# Editing an antibody against a DUF302 protein

The starting design is an antibody Fv modelled against helices and adjoining loops of a DUF302 domain-containing protein from Roseisalinus antarcticus.

Target: MKTLGIVAALLLPAGMAAAEGWTISDLGSEAEREICMNKAAATFSSFAMKQGIEEVVGQSEWTVAGYDLRGSGIDSIIICPIEGGLVAPFLLTYSSDNDADARQIIHDRVVDAWNSQ

Starting design: VH: QVQLQQPGAELVQPGTSVRLSCKASGYTFTKHIIHWVKQRPGQGLEWIGEIFPGDGLANYNEKFKTKATLTVDKSSSTAYMQLSSLTSEDSAVYYCTRYSGDIFFAAYWGQGTLVTVSA VL: DIQMTQSPASLSASVGETVTITCRASGNVRLYLAWYQQKQGKSPQLLVYNAHKLLDGVPSRFSGSESGTQYSLKINSLQPEDFGSYYCQHDSWTTWTFGSGTKLELK

The predicted pose of the binder on its target:
């Protein structure tokens, strides 16, 4: 028989561990990868302008990354994969300090910037 | 240190225009949006609009689109707001303000310019 | 557009009391809400950002909270320097909306 009594007292979440590190959202669909990539680049540029931060952006063939979106520790990536003949972009936001509120705020502001393109 | 410097007062006549200044220092002027806010005596705060000095483009609260014109002078690190066709409703304190990039809310405020429109 | 309904419009209180000021948003504004303090004849000063985060240097007797579309600023154990006006503000990405304000006066 396993010990049962202590397990219930350990249900306290360690800073919302399920939300730790990453936030992910779908961004709809686009007709072509070039359109998605250009919109992603414009997204990080407009985010930087509106928030008064230095734009730090990296690109690869089908990803655009925005670094240091609230100082060090929060980054976002927009990925433009092809699925079924359309581009199905999505956004990932990462925080290294496990501040889920800050990660969600940054993530949602990047979505706002995306939706304004 | 970030500072936004505004003259203390302007006394103006109805039907004229006035240009209010906001001189920025302590940061790279062209990289941060300047917002303008109106406060009538004894009343609340109203957002007028914003301007990005990097490209000189402004966005306005629809209420103020025909009243206010926002411009910048990059060489003097100064933002301007012109108020046209002045009436007693324009008598107010006008603030310029800027976000802190770390928190995405207005942490830096000018001291405000009191505009008095008198007969 | 999002409207911010702030209450009460005025409030009289004594030093040492605890007060709560509220803003109700007409729609979902999540954490995009700030609280400002304005003392007589001065510029507004940011107190709370992201609905519940205190700006550095703001006393811990201030706290912000949210429940649904209602946002509250609570001031525990009022001090003489806390009297003045308080405003909430929402940033929708494209526009700013301020609450109508609450004047906190010494009883």
């Amino acid at each position: 028989m396993k010990t049962l009594g202590i397990v219930a007292a350990l249900l306290l979440p360690a800073g919302m561990a399920a939300a730790e590190g990453w936030t992910i959202s779908d961004l709809g669909s686009e007709a072509e990868r070039e359109i998605c990539m250009n919109k992603a680049a414009a997204t990080f540029s407009s985010f930087a302008m509106k928030q008064g931060i230095e734009e730090v952006v990296g690109q690869s063939e089908w990803t655009v990354a925005g670094y240091d979106l609230r100082g060090s520790g929060i980054d976002s990536i927009i990925i433009c994969p092809i699925e079924g003949g359309l581009v199905a972009p999505f956004l990932l936001t990462y925080s290294s300090d496990n501040d889920a509120d800050a990660r969600q705020i940054i993530h949602d502001r990047v979505v706002d910037a995306w939706n304004s393109q | 240190q970030v500072q936004l410097q505004q003259p203390g007062a302007e006394l103006v006549q109805p039907g004229t225009s006035v240009r209010l200044s906001c001189k920025a220092s302590g940061y790279t002027f062209t990289k941060h949006i300047i917002h303008w806010v109106k406060q009538r005596p004894g009343q609340g705060l109203e957002w007028i609009g914003e301007i990005f000095p990097g490209d000189g483009l402004a966005n306005y609260n629809e209420k103020f689109k025909t009243k206010a014109t926002l411009t910048v002078d990059k060489s003097s690190s100064t933002a301007y707001m012109q108020l046209s066709s002045l009436t007693s409703e324009d008598s107010a304190v006008y603030y310029c303000t800027r976000y802190s990039g770390d928190i995405f809310f207005a942490a830096y405020w000018g001291q405000g310019t009191l505009v008095t429109v008198s007969a | 557009d999002i409207q911010m309904t702030q209450s009460p419009a005025s409030l009289s209180a004594s030093v040492g009391e605890t007060v709560t000021i509220t803003c109700r948003a007409s729609g979902n504004v999540r954490l995009y809400l700030a609280w400002y303090q304005q003392k007589q004849g001065k510029s507004p000063q940011l107190l709370v950002y992201n609905a519940h985060k205190l700006l550095d240097g703001v006393p811990s007797r201030f706290s912000g909270s949210e429940s649904g579309t209602q946002y509250s600023l609570k001031i525990n154990s009022l001090q003489p320097e806390d009297f003045g006006s308080y405003y909430c503000q929402h940033d929708s990405w494209t526009t700013w909306t301020f609450g109508s304000g609450t004047k906190l006066e010494l009883k």

All structures and outcomes here are computed predictions, not measurements. Binder residues carry H: (heavy) or L: (light) and are numbered sequentially along each chain; target residues have no prefix.

The heavy chain covers Met49 through Gly52 and reaches Arg70. The light chain lies along the helix bearing Ile105, Asp108 and Arg109. This design is the first running best.

## L:D91T/L:S92R

Problem: In CDR-L3, L:Asp91 salt-bridges Arg109, which L:Ser92 grazes. How do threonine and arginine fare?

Solution: The candidate ranks far lower and cannot be placed reliably. Removing an acid while adding a positive charge beside Arg109 may cause repulsion.

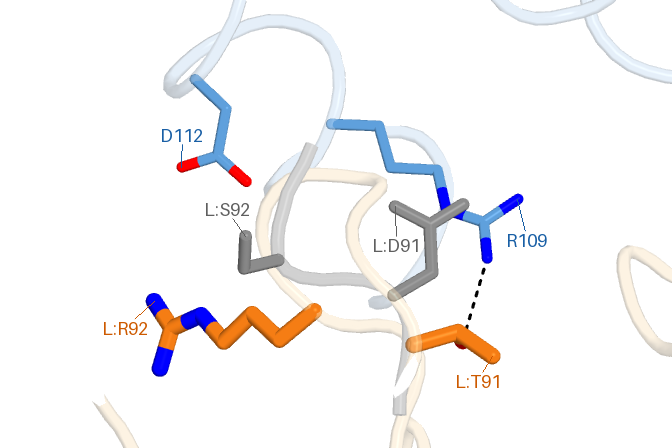
L:D91T/L:S92R near Arg109 and Asp112, with old side chains gray, new ones orange and target residues blue. These views use one predicted model apiece and draw its polar contacts as dashes; some don't hold up in repeat predictions, and the text doesn't count them.

## H:E50V/H:G101S/H:I103P

Problem: H:Glu50 in CDR-H2 salt-bridges Lys50. In CDR-H3, H:Gly101 skims Gln51 and Ile53, and H:Ile103 skims Arg70. What happens with valine, serine and proline?

Solution: This ranks far lower, with no dependable pose to inspect. Proline might distort CDR-H3, but its effect is not isolated.

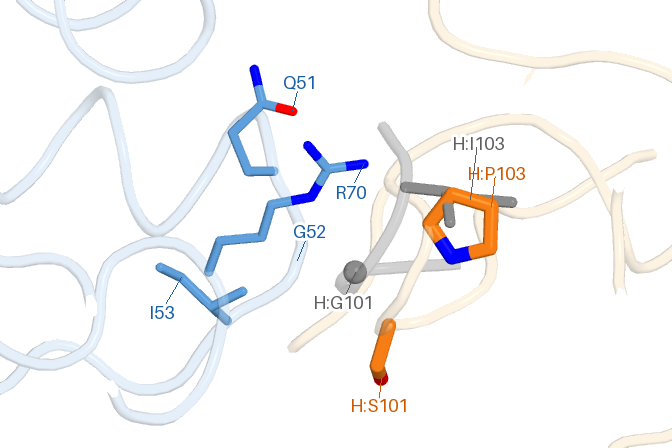
H:G101S/H:I103P laid onto the earlier pose, near Gln51, Ile53 and Arg70.

## H:G101S/H:F104Y/L:Y32L

Problem: H:Gly101 sits near Gln51, while H:Phe104 in CDR-H3 rests against Gln51, Arg70 and Ile106. L:Tyr32 in CDR-L1 covers Ile105, Asp108 and Arg109. Do serine, tyrosine and leucine suit these sites?

Solution: The candidate ranks lower. H:Tyr104 adds hydrogen bonds to Arg109 and the Leu69 backbone, but L:Leu32 loses Asp108 and a hydrogen bond to Ile105's backbone. L:Trp93 in CDR-L3 also sheds contacts, so the losses may outweigh the gains.

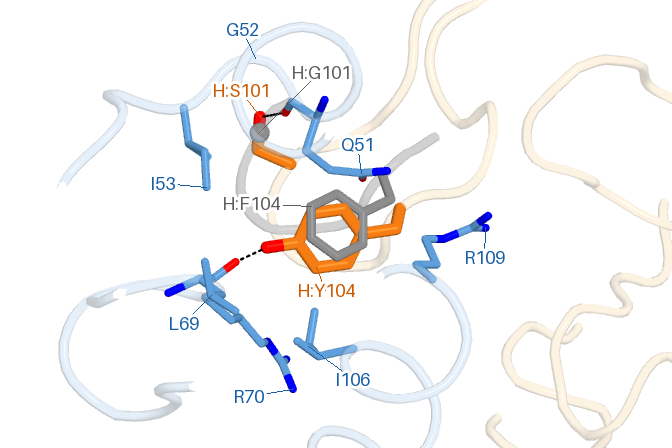
H:G101S/H:F104Y with Gln51, Leu69, Arg70 and Arg109.

## H:I33M/H:F52Y

Problem: H:Ile33 in CDR-H1 touches Met49 and Lys50, and H:Phe52 in CDR-H2 touches Met49. What do methionine and tyrosine change?

Solution: The pair ranks higher and becomes the running best. Both keep their partners, while L:Tyr32 gains a hydrogen bond to Arg109's backbone. Flexible methionine may fit more comfortably, though the local contacts do not explain the gain.

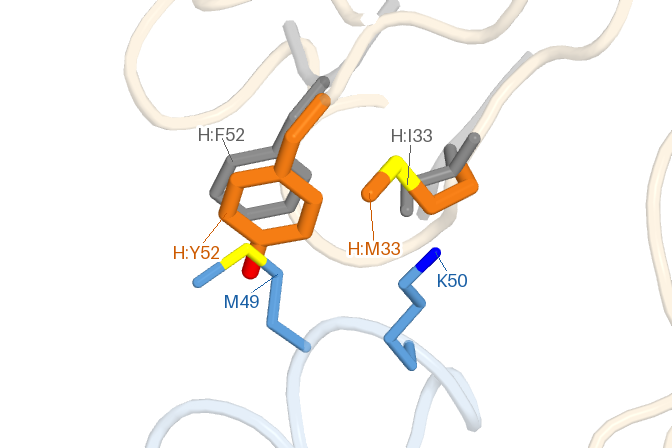
H:I33M/H:F52Y beside Met49 and Lys50.

## H:H32K/L:Y32P

Problem: H:His32 in CDR-H1 leans on Gly52, and L:Tyr32 lies along the Ile105 helix. Where do lysine and proline leave the design?

Solution: It ranks lower. H:Lys32 hydrogen-bonds to Gly52's backbone, but L:Pro32 makes no lasting contact and H:Met33 leaves Met49. Losing the ring's broad surface probably contributes.

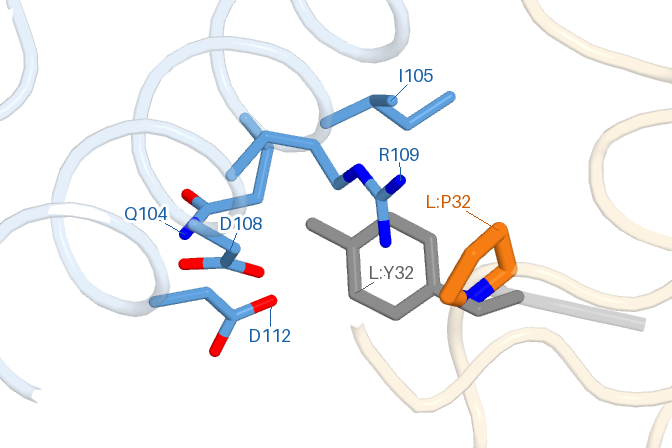
L:Y32P near Ile105, Asp108 and Arg109.

## H:F104L/L:R30Y

Problem: H:Phe104 now meets Gln51, Ile105 and Ile106, and L:Arg30 in CDR-L1 salt-bridges Asp108 and Asp112. How do leucine and tyrosine compare?

Solution: They rank far lower. Leucine keeps only Gln51, and tyrosine finds no steady partner. Reduced packing and lost charge pairing are both plausible causes.

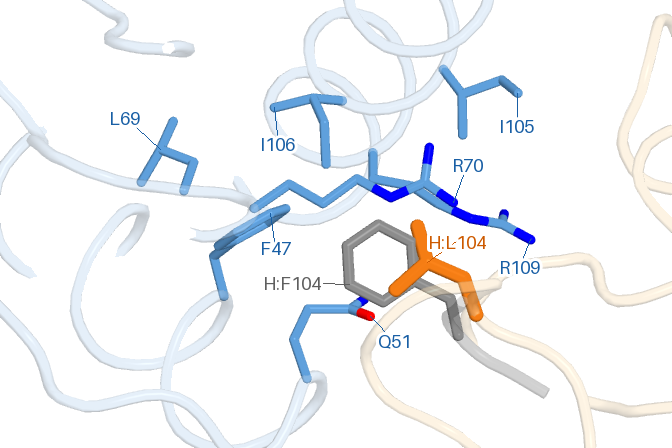
H:F104L among Gln51, Ile105 and Ile106.

## H:E50D/L:Y32F/L:N50D

Problem: H:Glu50 pairs with Lys50, L:Tyr32 hydrogen-bonds to the Ile105 and Arg109 backbones, and L:Asn50 in CDR-L2 touches Ile105. What follows from shortening the acid, removing the hydroxyl and adding a charge?

Solution: The candidate ranks higher, and all these edits join the running best. L:Asp50 salt-bridges Arg70, which also bonds to H:Ile103's backbone. L:Phe32 keeps the ring's packing, and H:Phe104 trades Ile105 for Phe47. Engaging Arg70 may compensate for H:Asp50 hardly reaching Lys50.

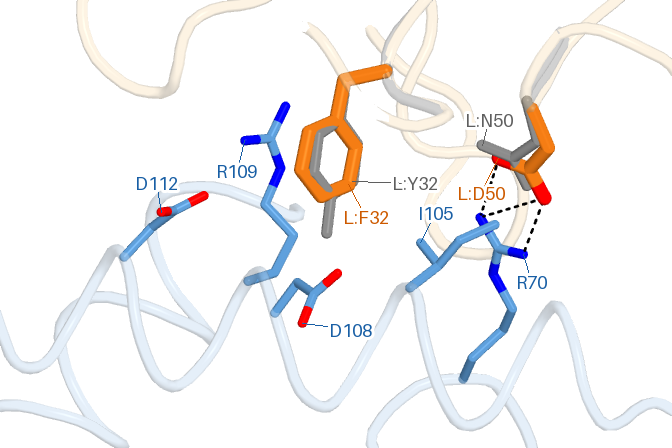
L:Y32F/L:N50D near Arg70, Ile105 and Arg109, with the old binder laid onto the new pose.

## H:D55F/H:F104L/L:F32K

Problem: H:Asp55 in CDR-H2 brushes Met49. H:Phe104 contacts Phe47, Gln51, Arg70 and Ile106, and L:Phe32 covers Ile105, Asp108 and Arg109. What do phenylalanine, leucine and lysine bring?

Solution: The result ranks far lower. H:Phe55 settles on Met49 and L:Lys32 pairs with Asp112, but L:Arg30 loses that bridge and H:Leu104 contacts only Gln51 and Arg109. The new contacts apparently cannot replace the central rings.

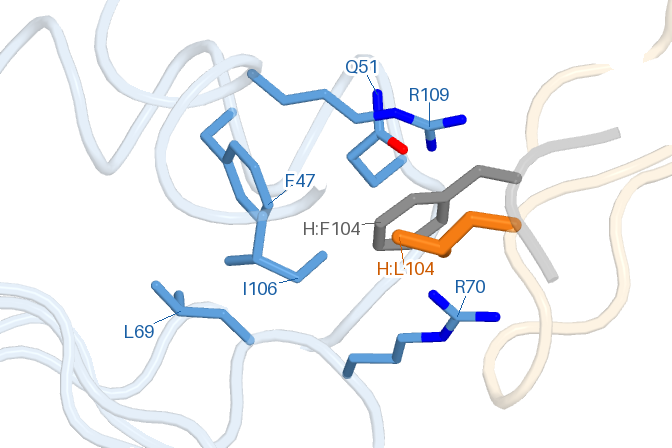
H:F104L with Phe47, Gln51, Arg70 and Arg109.

## H:Y52F/L:F32E/L:D91Y

Problem: H:Tyr52 touches Met49, while L:Phe32 and L:Asp91 both engage Arg109. What if H:Tyr52 loses its hydroxyl and the light chain's ring and acid effectively trade places?

Solution: The candidate ranks about level, so the running best stays. H:Phe52 keeps Met49. L:Glu32 takes over the Arg109 salt bridge despite nearby Asp112, and L:Tyr91 retains the backbone hydrogen bond. This suggests Arg109 accepts an acid from either position.

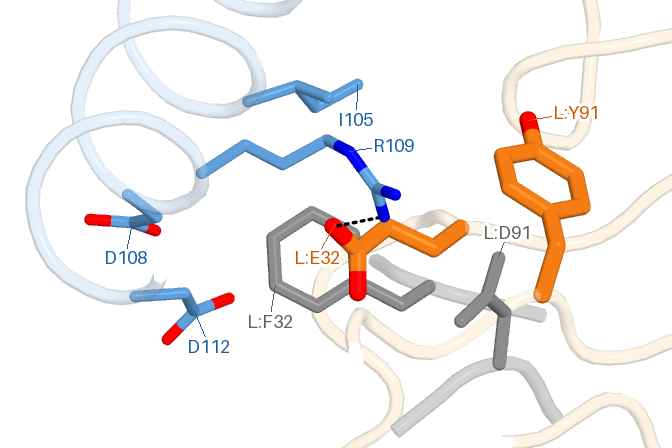
L:F32E/L:D91Y around Arg109 and Asp112.

## H:D102E/H:F104V/L:R30Y

Problem: In CDR-H3, H:Asp102's backbone bonds to Arg70 and H:Phe104 reaches Phe47 and Ile106. L:Arg30 pairs with Asp112. How do glutamate, valine and tyrosine perform?

Solution: Together they rank far lower. H:Glu102 adds a hydrogen bond to Gly71's backbone, but valine touches only Gln51 and L:Tyr30 disengages. Valine's short reach and the missing salt bridge may both matter.

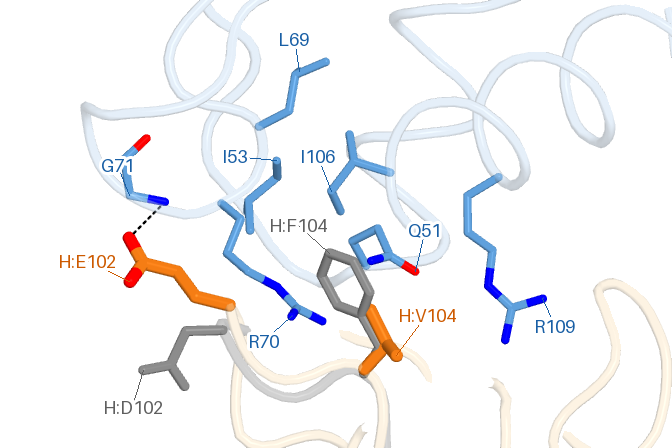
H:D102E/H:F104V near Gln51, Arg70, Gly71 and Ile106.

## H:Y99R/L:W93Q

Problem: H:Tyr99 in CDR-H3 grazes Lys50 and Gln51. L:Trp93 spans Ser46, Phe47, Lys50, Arg109, Asp112 and Ala113. What comes of arginine and glutamine?

Solution: This candidate ranks far lower. H:Arg99 hydrogen-bonds to Lys50's backbone, and L:Gln93 to Gln51 and Arg109's backbone. These bonds probably cannot replace tryptophan's packing across the helices.

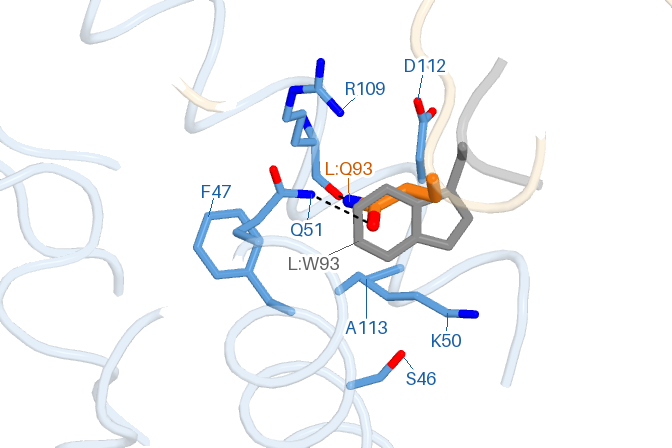
L:W93Q among Phe47, Lys50, Gln51 and Arg109.

## H:D50P/H:F104T/L:F32G

Problem: H:Asp50 skims Lys50, H:Phe104 reaches Phe47 and Ile106, and L:Phe32 covers the Ile105 helix. Do proline, threonine and glycine fit?

Solution: The design ranks far lower. Threonine hydrogen-bonds to Arg70 and Arg109 but misses Phe47 and Ile106, while proline and glycine hold no contact. Lost nonpolar packing is a likely cause.

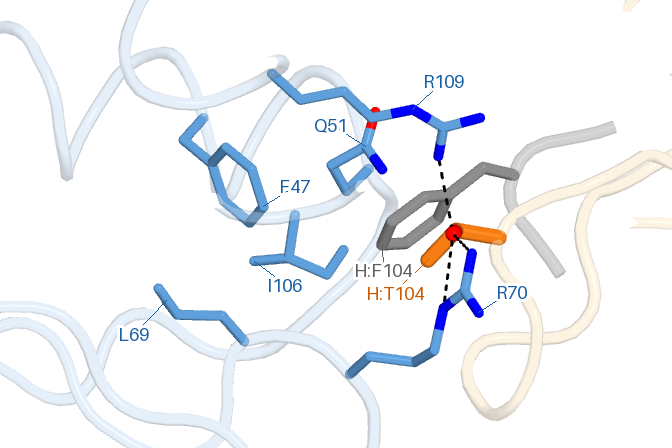
H:F104T with Phe47, Arg70, Ile106 and Arg109.

## H:Y52W/H:G101A/L:D91G

Problem: H:Tyr52 rests on Met49, H:Gly101 brushes Gln51 through Ile53, and L:Asp91 pairs with Arg109. How do tryptophan, alanine and glycine fare?

Solution: They rank lower. The edited heavy-chain positions keep their partners, but L:Gly91 retains only its backbone bond to Arg109. Losing the salt bridge with no replacement acid may explain the drop.

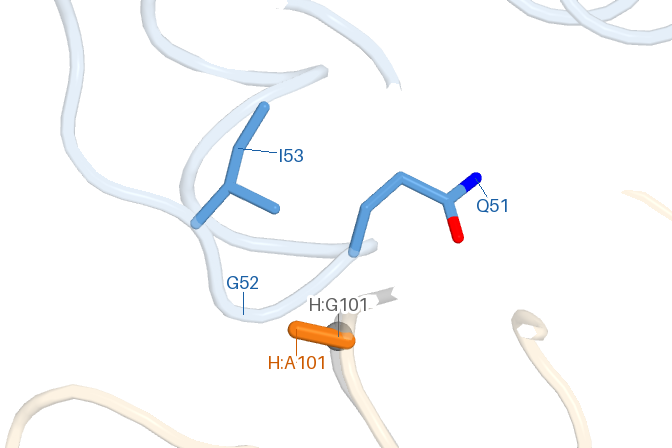
H:G101A beside Gln51, Gly52 and Ile53.

## H:K31R/L:R30Y/L:W93Y

Problem: H:Lys31 in CDR-H1 grazes Gly52, L:Arg30 pairs with Asp112, and L:Trp93 spans the helices. What happens with an arginine and two tyrosines?

Solution: The candidate ranks far lower. H:Arg31 stays peripheral and L:Tyr30 has no stable partner. L:Tyr93 keeps much of the packing but meets Ser46 and Phe47 through hydrogen bonds instead. Either light-chain edit could be responsible.

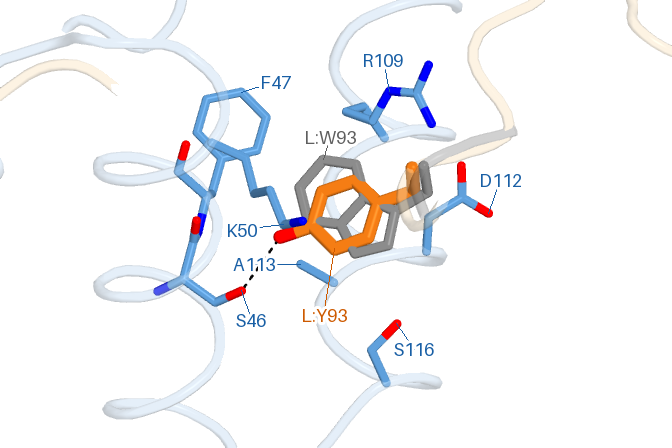
L:W93Y among Ser46, Phe47, Lys50 and Ser116.

## H:F104Y/L:L31D/L:F32Y

Problem: H:Phe104's partners include Phe47 and Arg70. In CDR-L1, L:Leu31 touches Asp101 and Ile105, and L:Phe32 covers the same helix. What do two hydroxyls and an acid do?

Solution: This ranks lower. L:Tyr32 regains its hydrogen bonds, but H:Tyr104 loses Phe47 and Arg70, and L:Asp31 only skims Ile105. Added polarity at those last two positions may disrupt packing, and Asp101 may repel the acid.

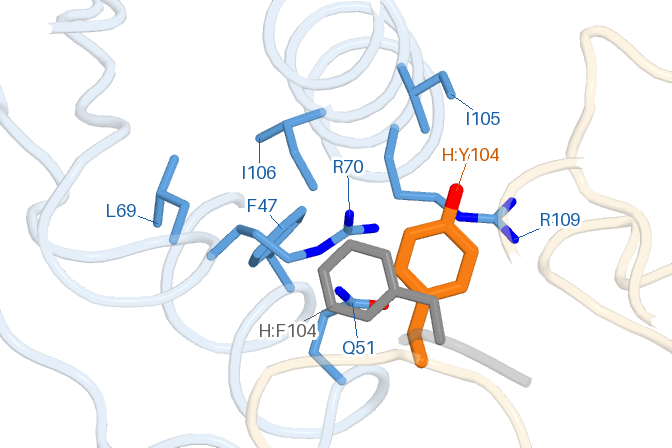
H:F104Y with Phe47, Gln51, Arg70 and Ile106.

## The final design and what the target wants

The overall best carries H:I33M/H:E50D/H:F52Y/L:Y32F/L:N50D. It ranks far higher than the start, and its interface is predicted with moderate confidence.

Final design: VH: QVQLQQPGAELVQPGTSVRLSCKASGYTFTKHMIHWVKQRPGQGLEWIGDIYPGDGLANYNEKFKTKATLTVDKSSSTAYMQLSSLTSEDSAVYYCTRYSGDIFFAAYWGQGTLVTVSA VL: DIQMTQSPASLSASVGETVTITCRASGNVRLFLAWYQQKQGKSPQLLVYDAHKLLDGVPSRFSGSESGTQYSLKINSLQPEDFGSYYCQHDSWTTWTFGSGTKLELK

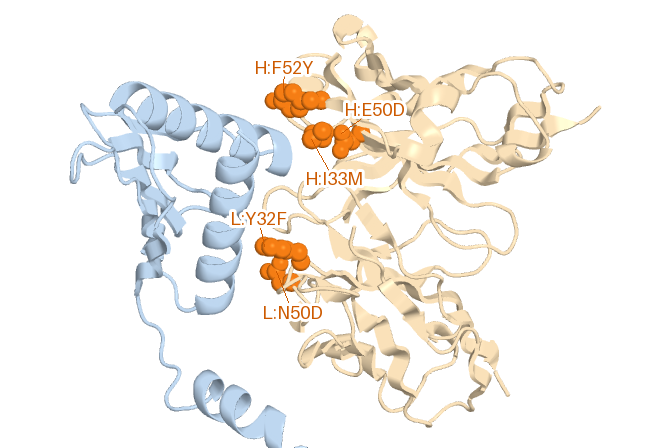
The final complex, with the target pale blue, the binder pale orange and side chains that differ from the start as orange spheres.

Every candidate combines edits, so single-position lessons are inferences. The predictions favor an aromatic core: H:Phe104 against Phe47 and Ile106, L:Trp93 across the helices, and L:Phe32 beside nonpolar L:Leu31 on Ile105. H:Met33 and H:Tyr52 together suit the edge at Met49 and Lys50.

Around that core they favor complementary charges: L:Asp50 for Arg70, L:Arg30 for Asp112, and an acid for Arg109. That acid can be L:Asp91, or L:Glu32 when accompanied by L:Tyr91.

They disfavor shrinking or hydroxylating H:Phe104, replacing L:Trp93, exchanging L:Arg30 for tyrosine, and leaving Arg109 without an acid. Extra hydrogen bonds do not appear to repay lost packing in the core.